Interviewer: What chemical problem does this site on a BolA family transcriptional regulator from Leptospira pose?

Designer: It mixes leucines and histidines with charged side chains, across helices, strands and loops. A binder has to cover greasy surface while giving the nearby polar groups partners to replace the water they lose.

Interviewer: The target sequence is: MRTTRIKNLLTDNFSPSKMEIIDFTNEHRGHSGQDGSDETHIRLHIGGEVFEDLTLLESHRRIQDCLKAEFASGLHALEIHILK

The starting design, a 65-residue minibinder, is: QLLSYDEAREYILYYLGNGGPFPDSLFEKLPPELRKVARRLQRAYENEEGFEEAYEEFLEVLDRQ

Folding the sequences together gives this model.
Amino acid sequence: MRTTRIKNLLTDNFSPSKMEIIDFTNEHRGHSGQDGSDETHIRLHIGGEVFEDLTLLESHRRIQDCLKAEFASGLHALEIHILK
Amino acid sequence: QLLSYDEAREYILYYLGNGGPFPDSLFEKLPPELRKVARRLQRAYENEEGFEEAYEEFLEVLDRQ
């Protein structure tokens, strides 16, 4: 599952103290979307000491780079929320 | 033909996730308030300044709808 791969990647790269991954693909977009099994639309809540020293843009870029293969394989929308 | 706010959220997030930029065809389809925000996001991404404020505004605009 994509959410499992994302969880493992983010854990390995950021050692987050808080993380929640929400699949919101089922909001019925009507384009290339599938049922929830494709997990193409992800809302990420993540926090940890690594993000305290980064700007929001730096955090976005590092997370997006970490998940680059997922964007290449069908991740369409990633909504990032950095927790304090 | 303007995008719904949900569709606009999806496309803006798509292009952000791919490192920008937003294509001109996207701006033409965005509701006016989101068009302003998307230009602010793109400028912040390119200049590496003001991204937090632009992104927070983007989320706030979506929450109002």
């Amino acid at each position: 599952m994509r959410t499992t791969r994302i969880k493992n990647l983010l854990t390995d790269n950021f050692s987050p103290s808080k993380m929640e991954i929400i699949d919101f693909t089922n909001e019925h977009r009507g384009h290339s979307g599938q049922d929830g099994s494709d997990e193409t639309h992800i809302r990420l809540h993540i926090g940890g000491e690594v993000f305290e020293d980064l700007t929001l843009l730096e955090s976005h870029r590092r997370i997006q780079d970490c998940l680059k293969a997922e964007f290449a394989s069908g991740l369409h929308a990633l909504e990032i929320h950095i927790l304090k | 033909q303007l995008l719904s706010y949900d569709e606009a959220r999806e496309y803006i997030l798509y292009y952000l996730g791919n490192g920008g930029p937003f294509p001109d065809s996207l701006f033409e389809k965005l509701p006016p308030e989101l068009r302003k925000v998307a230009r602010r996001l793109q400028r912040a991404y390119e200049n590496e300044e003001g991204f937090e404020e632009a992104y927070e505004e983007f989320l706030e605009v979506l929450d109002r709808q």

What kind of evidence do we have?

Designer: Every structure and outcome here is a computed prediction, and none is a laboratory measurement. Each candidate mutates the binder and is compared with the current lead, initially the starting design.

Interviewer: Take G17A, A44F, E52M and Y55A together. G17 grazes target Q64 and F71, A44 grazes target L57, and E52 touches target L56. Y55 lies against target L56 and H60 and hydrogen-bonds to the backbone of target I80.

Designer: The calculation strongly disfavors the set and cannot place the binder reliably. Losing the tyrosine is one possible cause, but this candidate cannot separate the mutations.

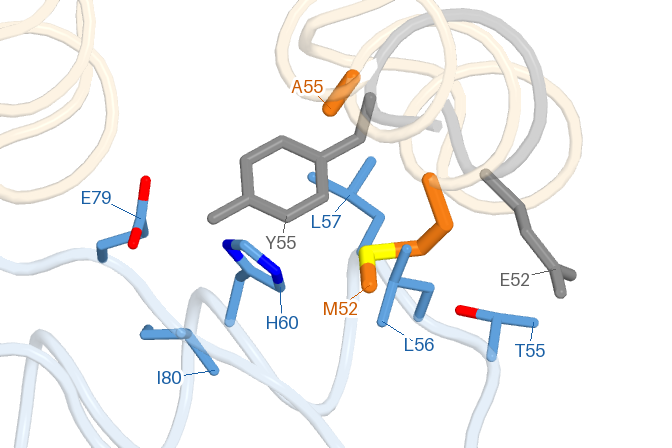
Y55A and E52M laid onto the earlier pose near target L56, H60 and I80, with old side chains gray, new ones orange and target residues blue. Here and below, any dashes link polar atoms that lie close in one sampled model; a bond that most other predictions lack is treated as absent in the text.

Interviewer: What about Y55S alone, at that same tyrosine in helix 4?

Designer: The predicted effect is strongly negative, with no dependable binding arrangement. Serine keeps a hydroxyl, but it is probably too short to reach the target backbone or cover the surface under the ring.

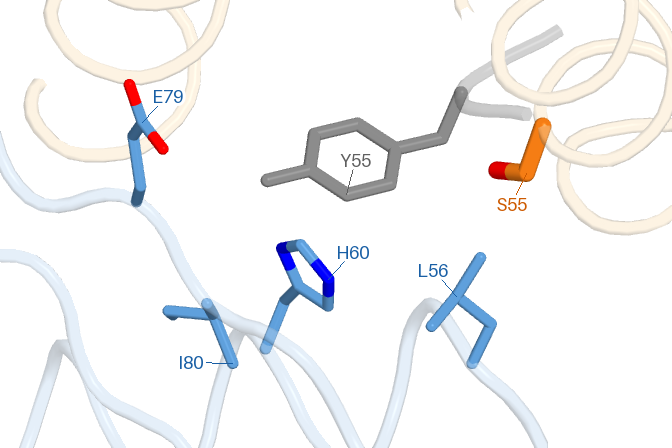
Y55S beside target L56, H60 and I80.

Interviewer: L13, in helix 1, rests on target strand residues A77, L78 and E79. How does L13K fare?

Designer: It is expected to hurt badly, and the binder's position becomes uncertain. Lysine might seem a partner for target E79, but it likely puts a charge where a compact hydrocarbon fits.

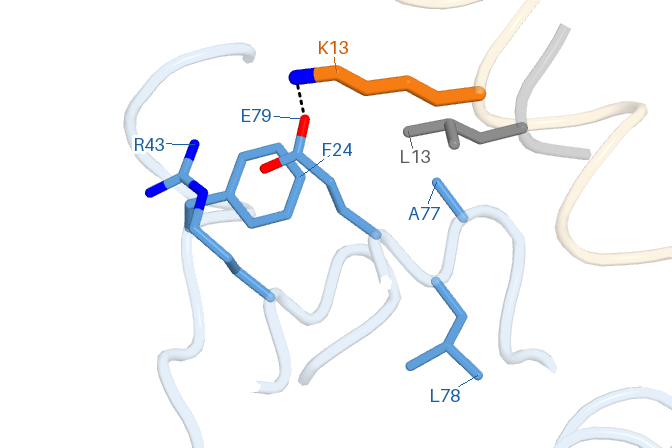
L13K near target A77, L78 and E79.

Interviewer: Y45, in helix 3, touches target L57 and hydrogen-bonds to target Q64 and, through the backbone, R61. And Y45N?

Designer: The calculation is essentially indifferent, so the lead stays. Asparagine keeps the backbone bond and adds a hydrogen bond to target R61, perhaps offsetting the tyrosine's lost contacts. Binder E48 also stops nestling against target R61, and binder L59 leaves target H81.

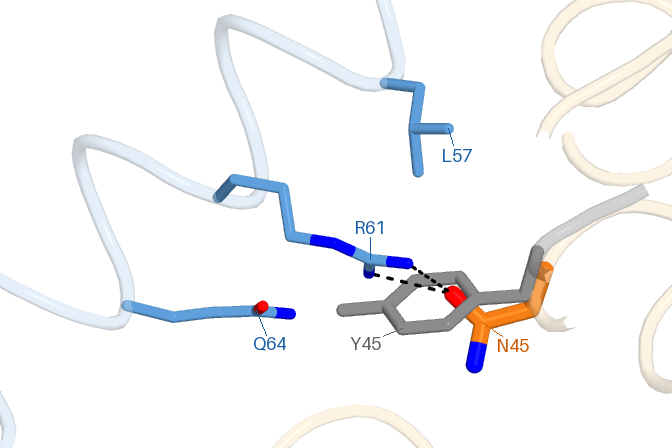
Y45N with target L57, R61 and Q64.

Interviewer: R9, in helix 1, sits close to another positive charge, target R43. What does R9G do?

Designer: The prediction hardly moves, and the mutation is not kept. Glycine makes no lasting target contact. Any relief from repulsion may be offset by glycine's poor helix propensity.

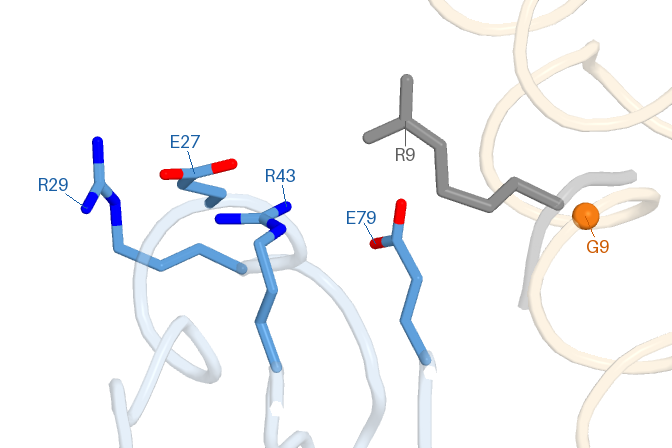
R9G near target R43 and E79.

Interviewer: Next is L13F, replacing the leucine over target A77, L78 and E79.

Designer: That is computed to be unfavorable. Phenylalanine still touches target L78 and E79 but not A77. Binder E10 loses its salt bridge to target R29, and binder L59 its contact with target E79, suggesting that the larger ring shifts the fit.

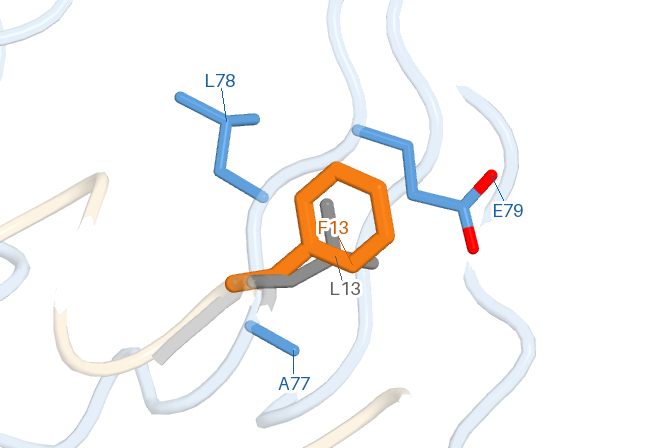
L13F against target A77, L78 and E79.

Interviewer: E10, in helix 1, has that salt bridge to target R29 and hydrogen-bonds to target H41 and H76. What happens with E10D?

Designer: The calculation favors it, and it becomes the current lead. Aspartate gives up target R29 and H76, instead touching and hydrogen-bonding to target H28 and H41. The shorter side chain may hold its carboxylate at a better distance from these histidines, with less flexibility to lose.

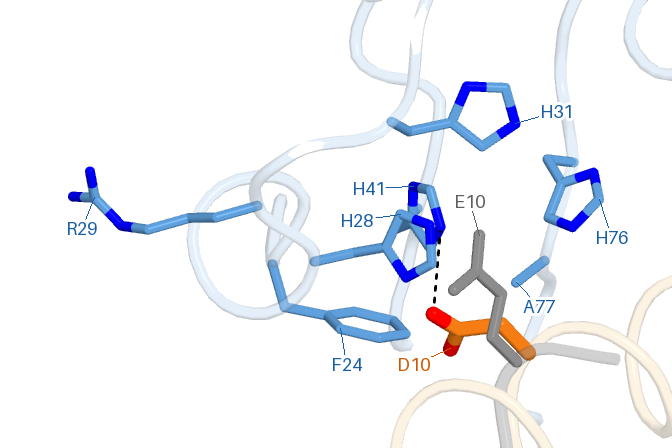
E10D among target H28, R29, H41 and H76.

Interviewer: On that lead, consider L13V, again over target A77, L78 and E79.

Designer: It is heavily disfavored, leaving no trustworthy model of the complex. Valine is shorter and branches next to the backbone, which suits helices poorly. Together with phenylalanine, it suggests that shape matters here as well as greasiness.

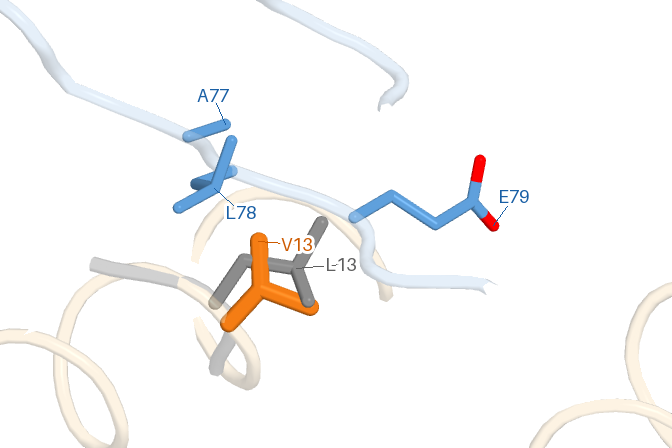
L13V beside target A77, L78 and E79.

Interviewer: E52, in helix 4, leans on target L56. How about E52V?

Designer: This one is expected to hurt. Valine still touches target L56, so the contacts don't explain it. Weaker helix propensity or the lost charge could contribute.

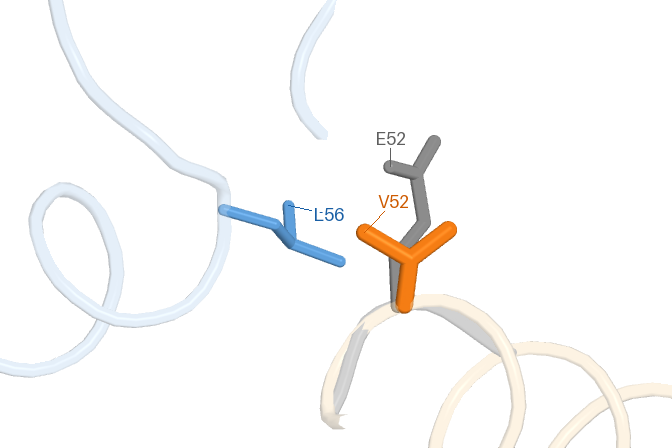
E52V next to target L56.

Interviewer: Y14, in helix 1, lies against H76 in a target loop. What comes of Y14H?

Designer: The predicted effect is positive, and Y14H joins E10D in the current lead. Histidine keeps the contact and adds hydrogen bonds to target H76, including its backbone. The smaller ring probably puts its nitrogens where the tyrosine had no polar group to offer.

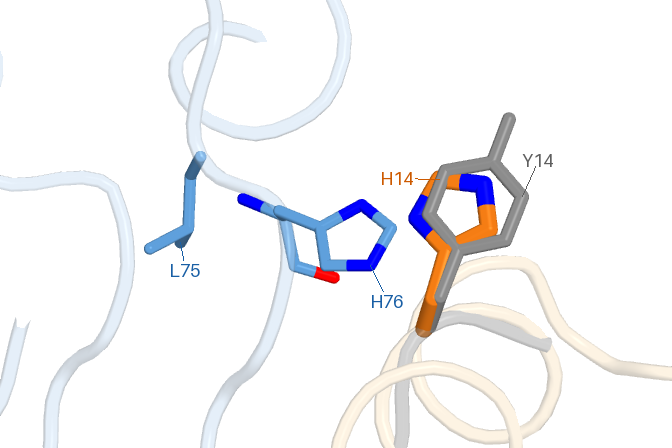
Y14H near target L75 and H76.

Interviewer: E7, in helix 1, now touches target H28. What about reversing its charge with E7R?

Designer: It is computed to be about neutral and is not carried forward. Arginine touches the same histidine, so this contact seems to depend little on charge.

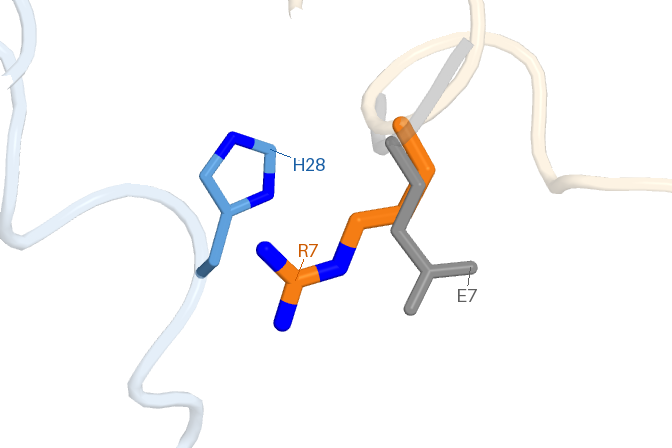
E7R beside target H28.

Interviewer: Y55L replaces the tyrosine that covers target L56 and H60 and bonds to the target I80 backbone.

Designer: The calculation disfavors it by a wide margin. Leucine only skims target L56 and H60 and cannot make the hydrogen bond. Binder N18 gains contact with target F71, while binder L59 loses target H81. Serine offers a hydroxyl and leucine some bulk, but this position appears to need tyrosine's reach, probably with both ring and hydroxyl.

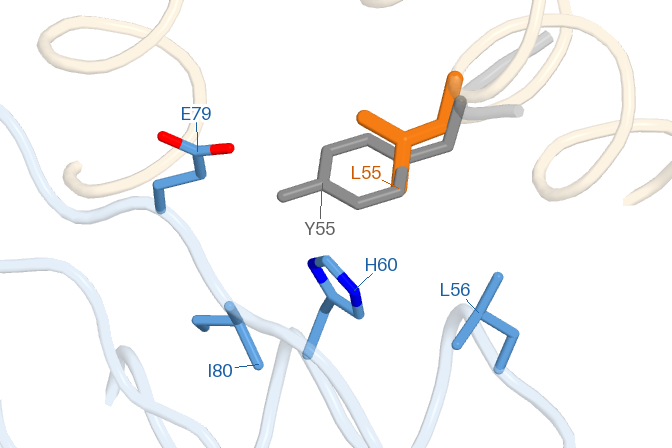
Y55L with target L56, H60 and I80.

Interviewer: Now L13V, H14S, L16A and G17M, all in helix 1. L13 covers target A77 to E79, H14 bonds to target H76, L16 has a backbone hydrogen bond with target Q64, and G17 brushes target Q64 and F71.

Designer: Together they are computed to be very unfavorable, and no reliable placement emerges. L13V is already damaging alone, so this says little about the others.

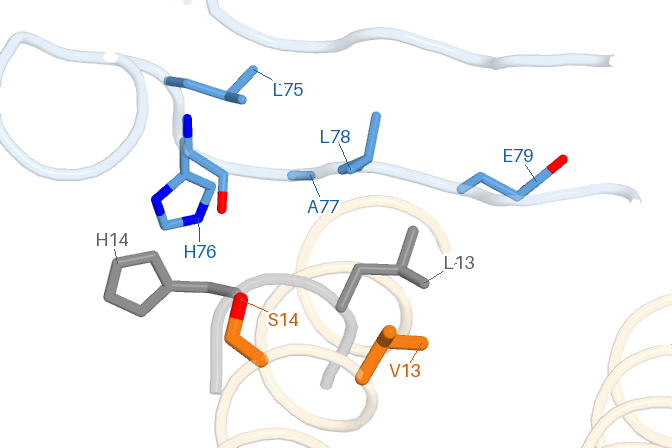
L13V and H14S laid onto the earlier pose near target H76, A77, L78 and E79.

Interviewer: F51, in helix 4, sits against target L56, L57 and H60. What does F51R give?

Designer: A large negative effect is predicted, with the docking left unresolved. Arginine likely trades a good cover for those leucines for a charge that is costly to bury.

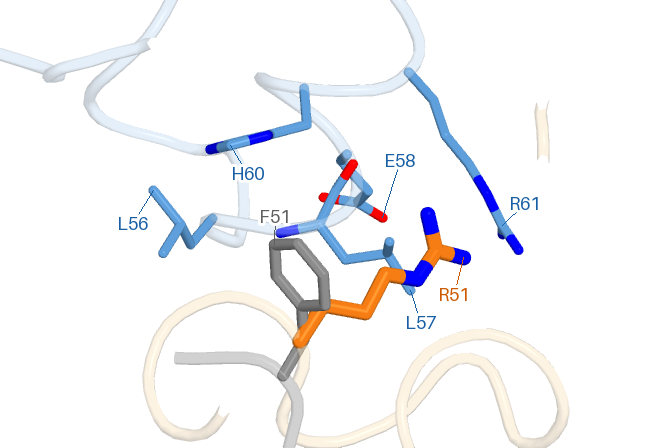
F51R laid onto the earlier pose near target L56, L57 and H60.

Interviewer: Take D6E, R9M, D10E and Y45F. D6 has no persistent target contact, R9 touches target F24 near R43, and D10 bonds to target H28 and H41. Y45 meets target L57, R61 and Q64.

Designer: The combination is expected to hurt greatly, and the model offers no firm arrangement. It reverses the favored E10D and removes the hydroxyl of binder Y45, but no single mutation can be blamed.

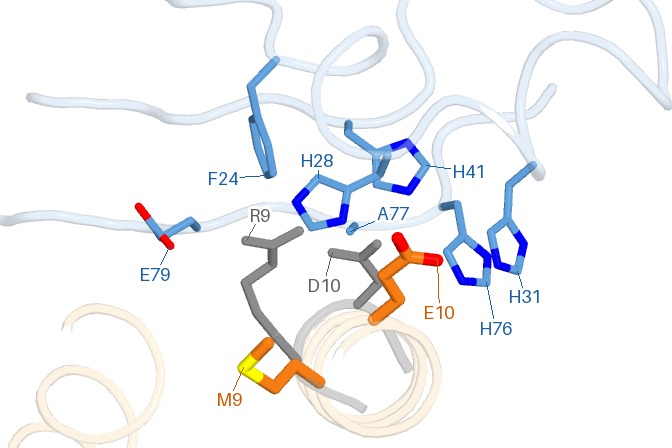
D10E and R9M near target F24, H28 and H41.

Interviewer: H14 touches and hydrogen-bonds to target H76. How does H14M compare?

Designer: It is sharply disfavored by the calculation. Methionine keeps the contact but loses the hydrogen bonds. Tyrosine also touches without bonding and trails histidine, which supports a role for well-placed polar atoms.

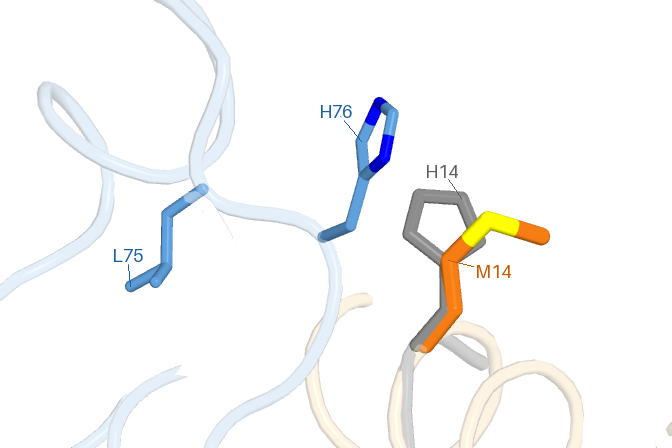
H14M near target L75 and H76.

Interviewer: Consider D10N, G17N, F27Y and L34A. D10 bonds to target H28 and H41, and G17 lightly meets target Q64 and F71. F27 and L34, in helices 2 and 3, have no regular target contact.

Designer: The set is computed to be favorable and becomes the current lead. Binder N17 fits against target Q64, F71 and L78, hydrogen-bonding to Q64 and the L78 backbone. Binder N10 touches target H41 without the aspartate's hydrogen bonds, and binder Y27 and A34 stay off the target. Binder R9 leaves target F24, H14 keeps only its backbone bond and ring contact with target H76, and Y45 loses its backbone bond to target R61. The new N17 contacts are a plausible source of the gain, but that mutation is never tested alone.

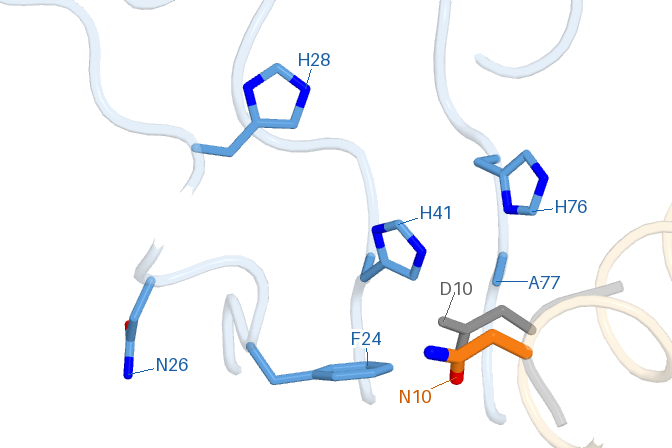
D10N near target H28, H41 and H76.

Interviewer: Which design is best overall?

Designer: That last candidate, which differs from the start by E10N, Y14H, G17N, F27Y and L34A. The calculation strongly favors it over the start and is confident in its interface. Its sequence is: QLLSYDEARNYILHYLNNGGPFPDSLYEKLPPEARKVARRLQRAYENEEGFEEAYEEFLEVLDRQ

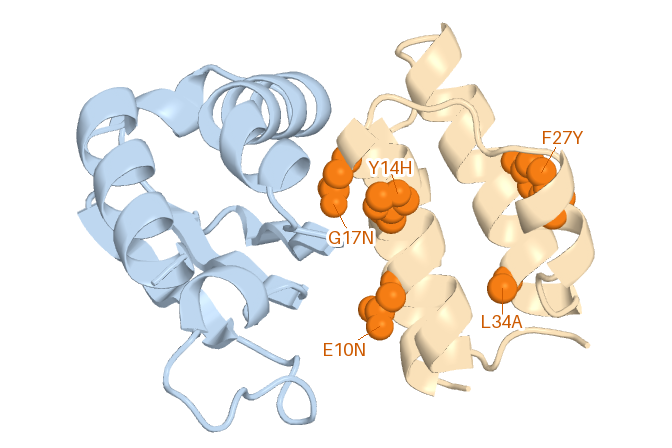
The final complex, with the target pale blue, the binder pale orange and side chains that differ from the start as orange spheres.

Interviewer: So what does this target want from a binder?

Designer: The predictions favor aromatic F51 and Y55 over target L56 and H60, with the tyrosine reaching the target I80 backbone, and leucine at binder position 13 against the target strand. Around these, they favor compact polar side chains: histidine at 14 for target H76, aspartate over glutamate at 10 near target H41 and, within the final combination, asparagine at both 10 and 17. Binder positions 7, 9 and 45 tolerate the single changes tried. The predictions argue against a positive charge at 13 or 51, a larger or smaller hydrophobic residue at 13, shortening Y55, methionine at 14 and valine at 52.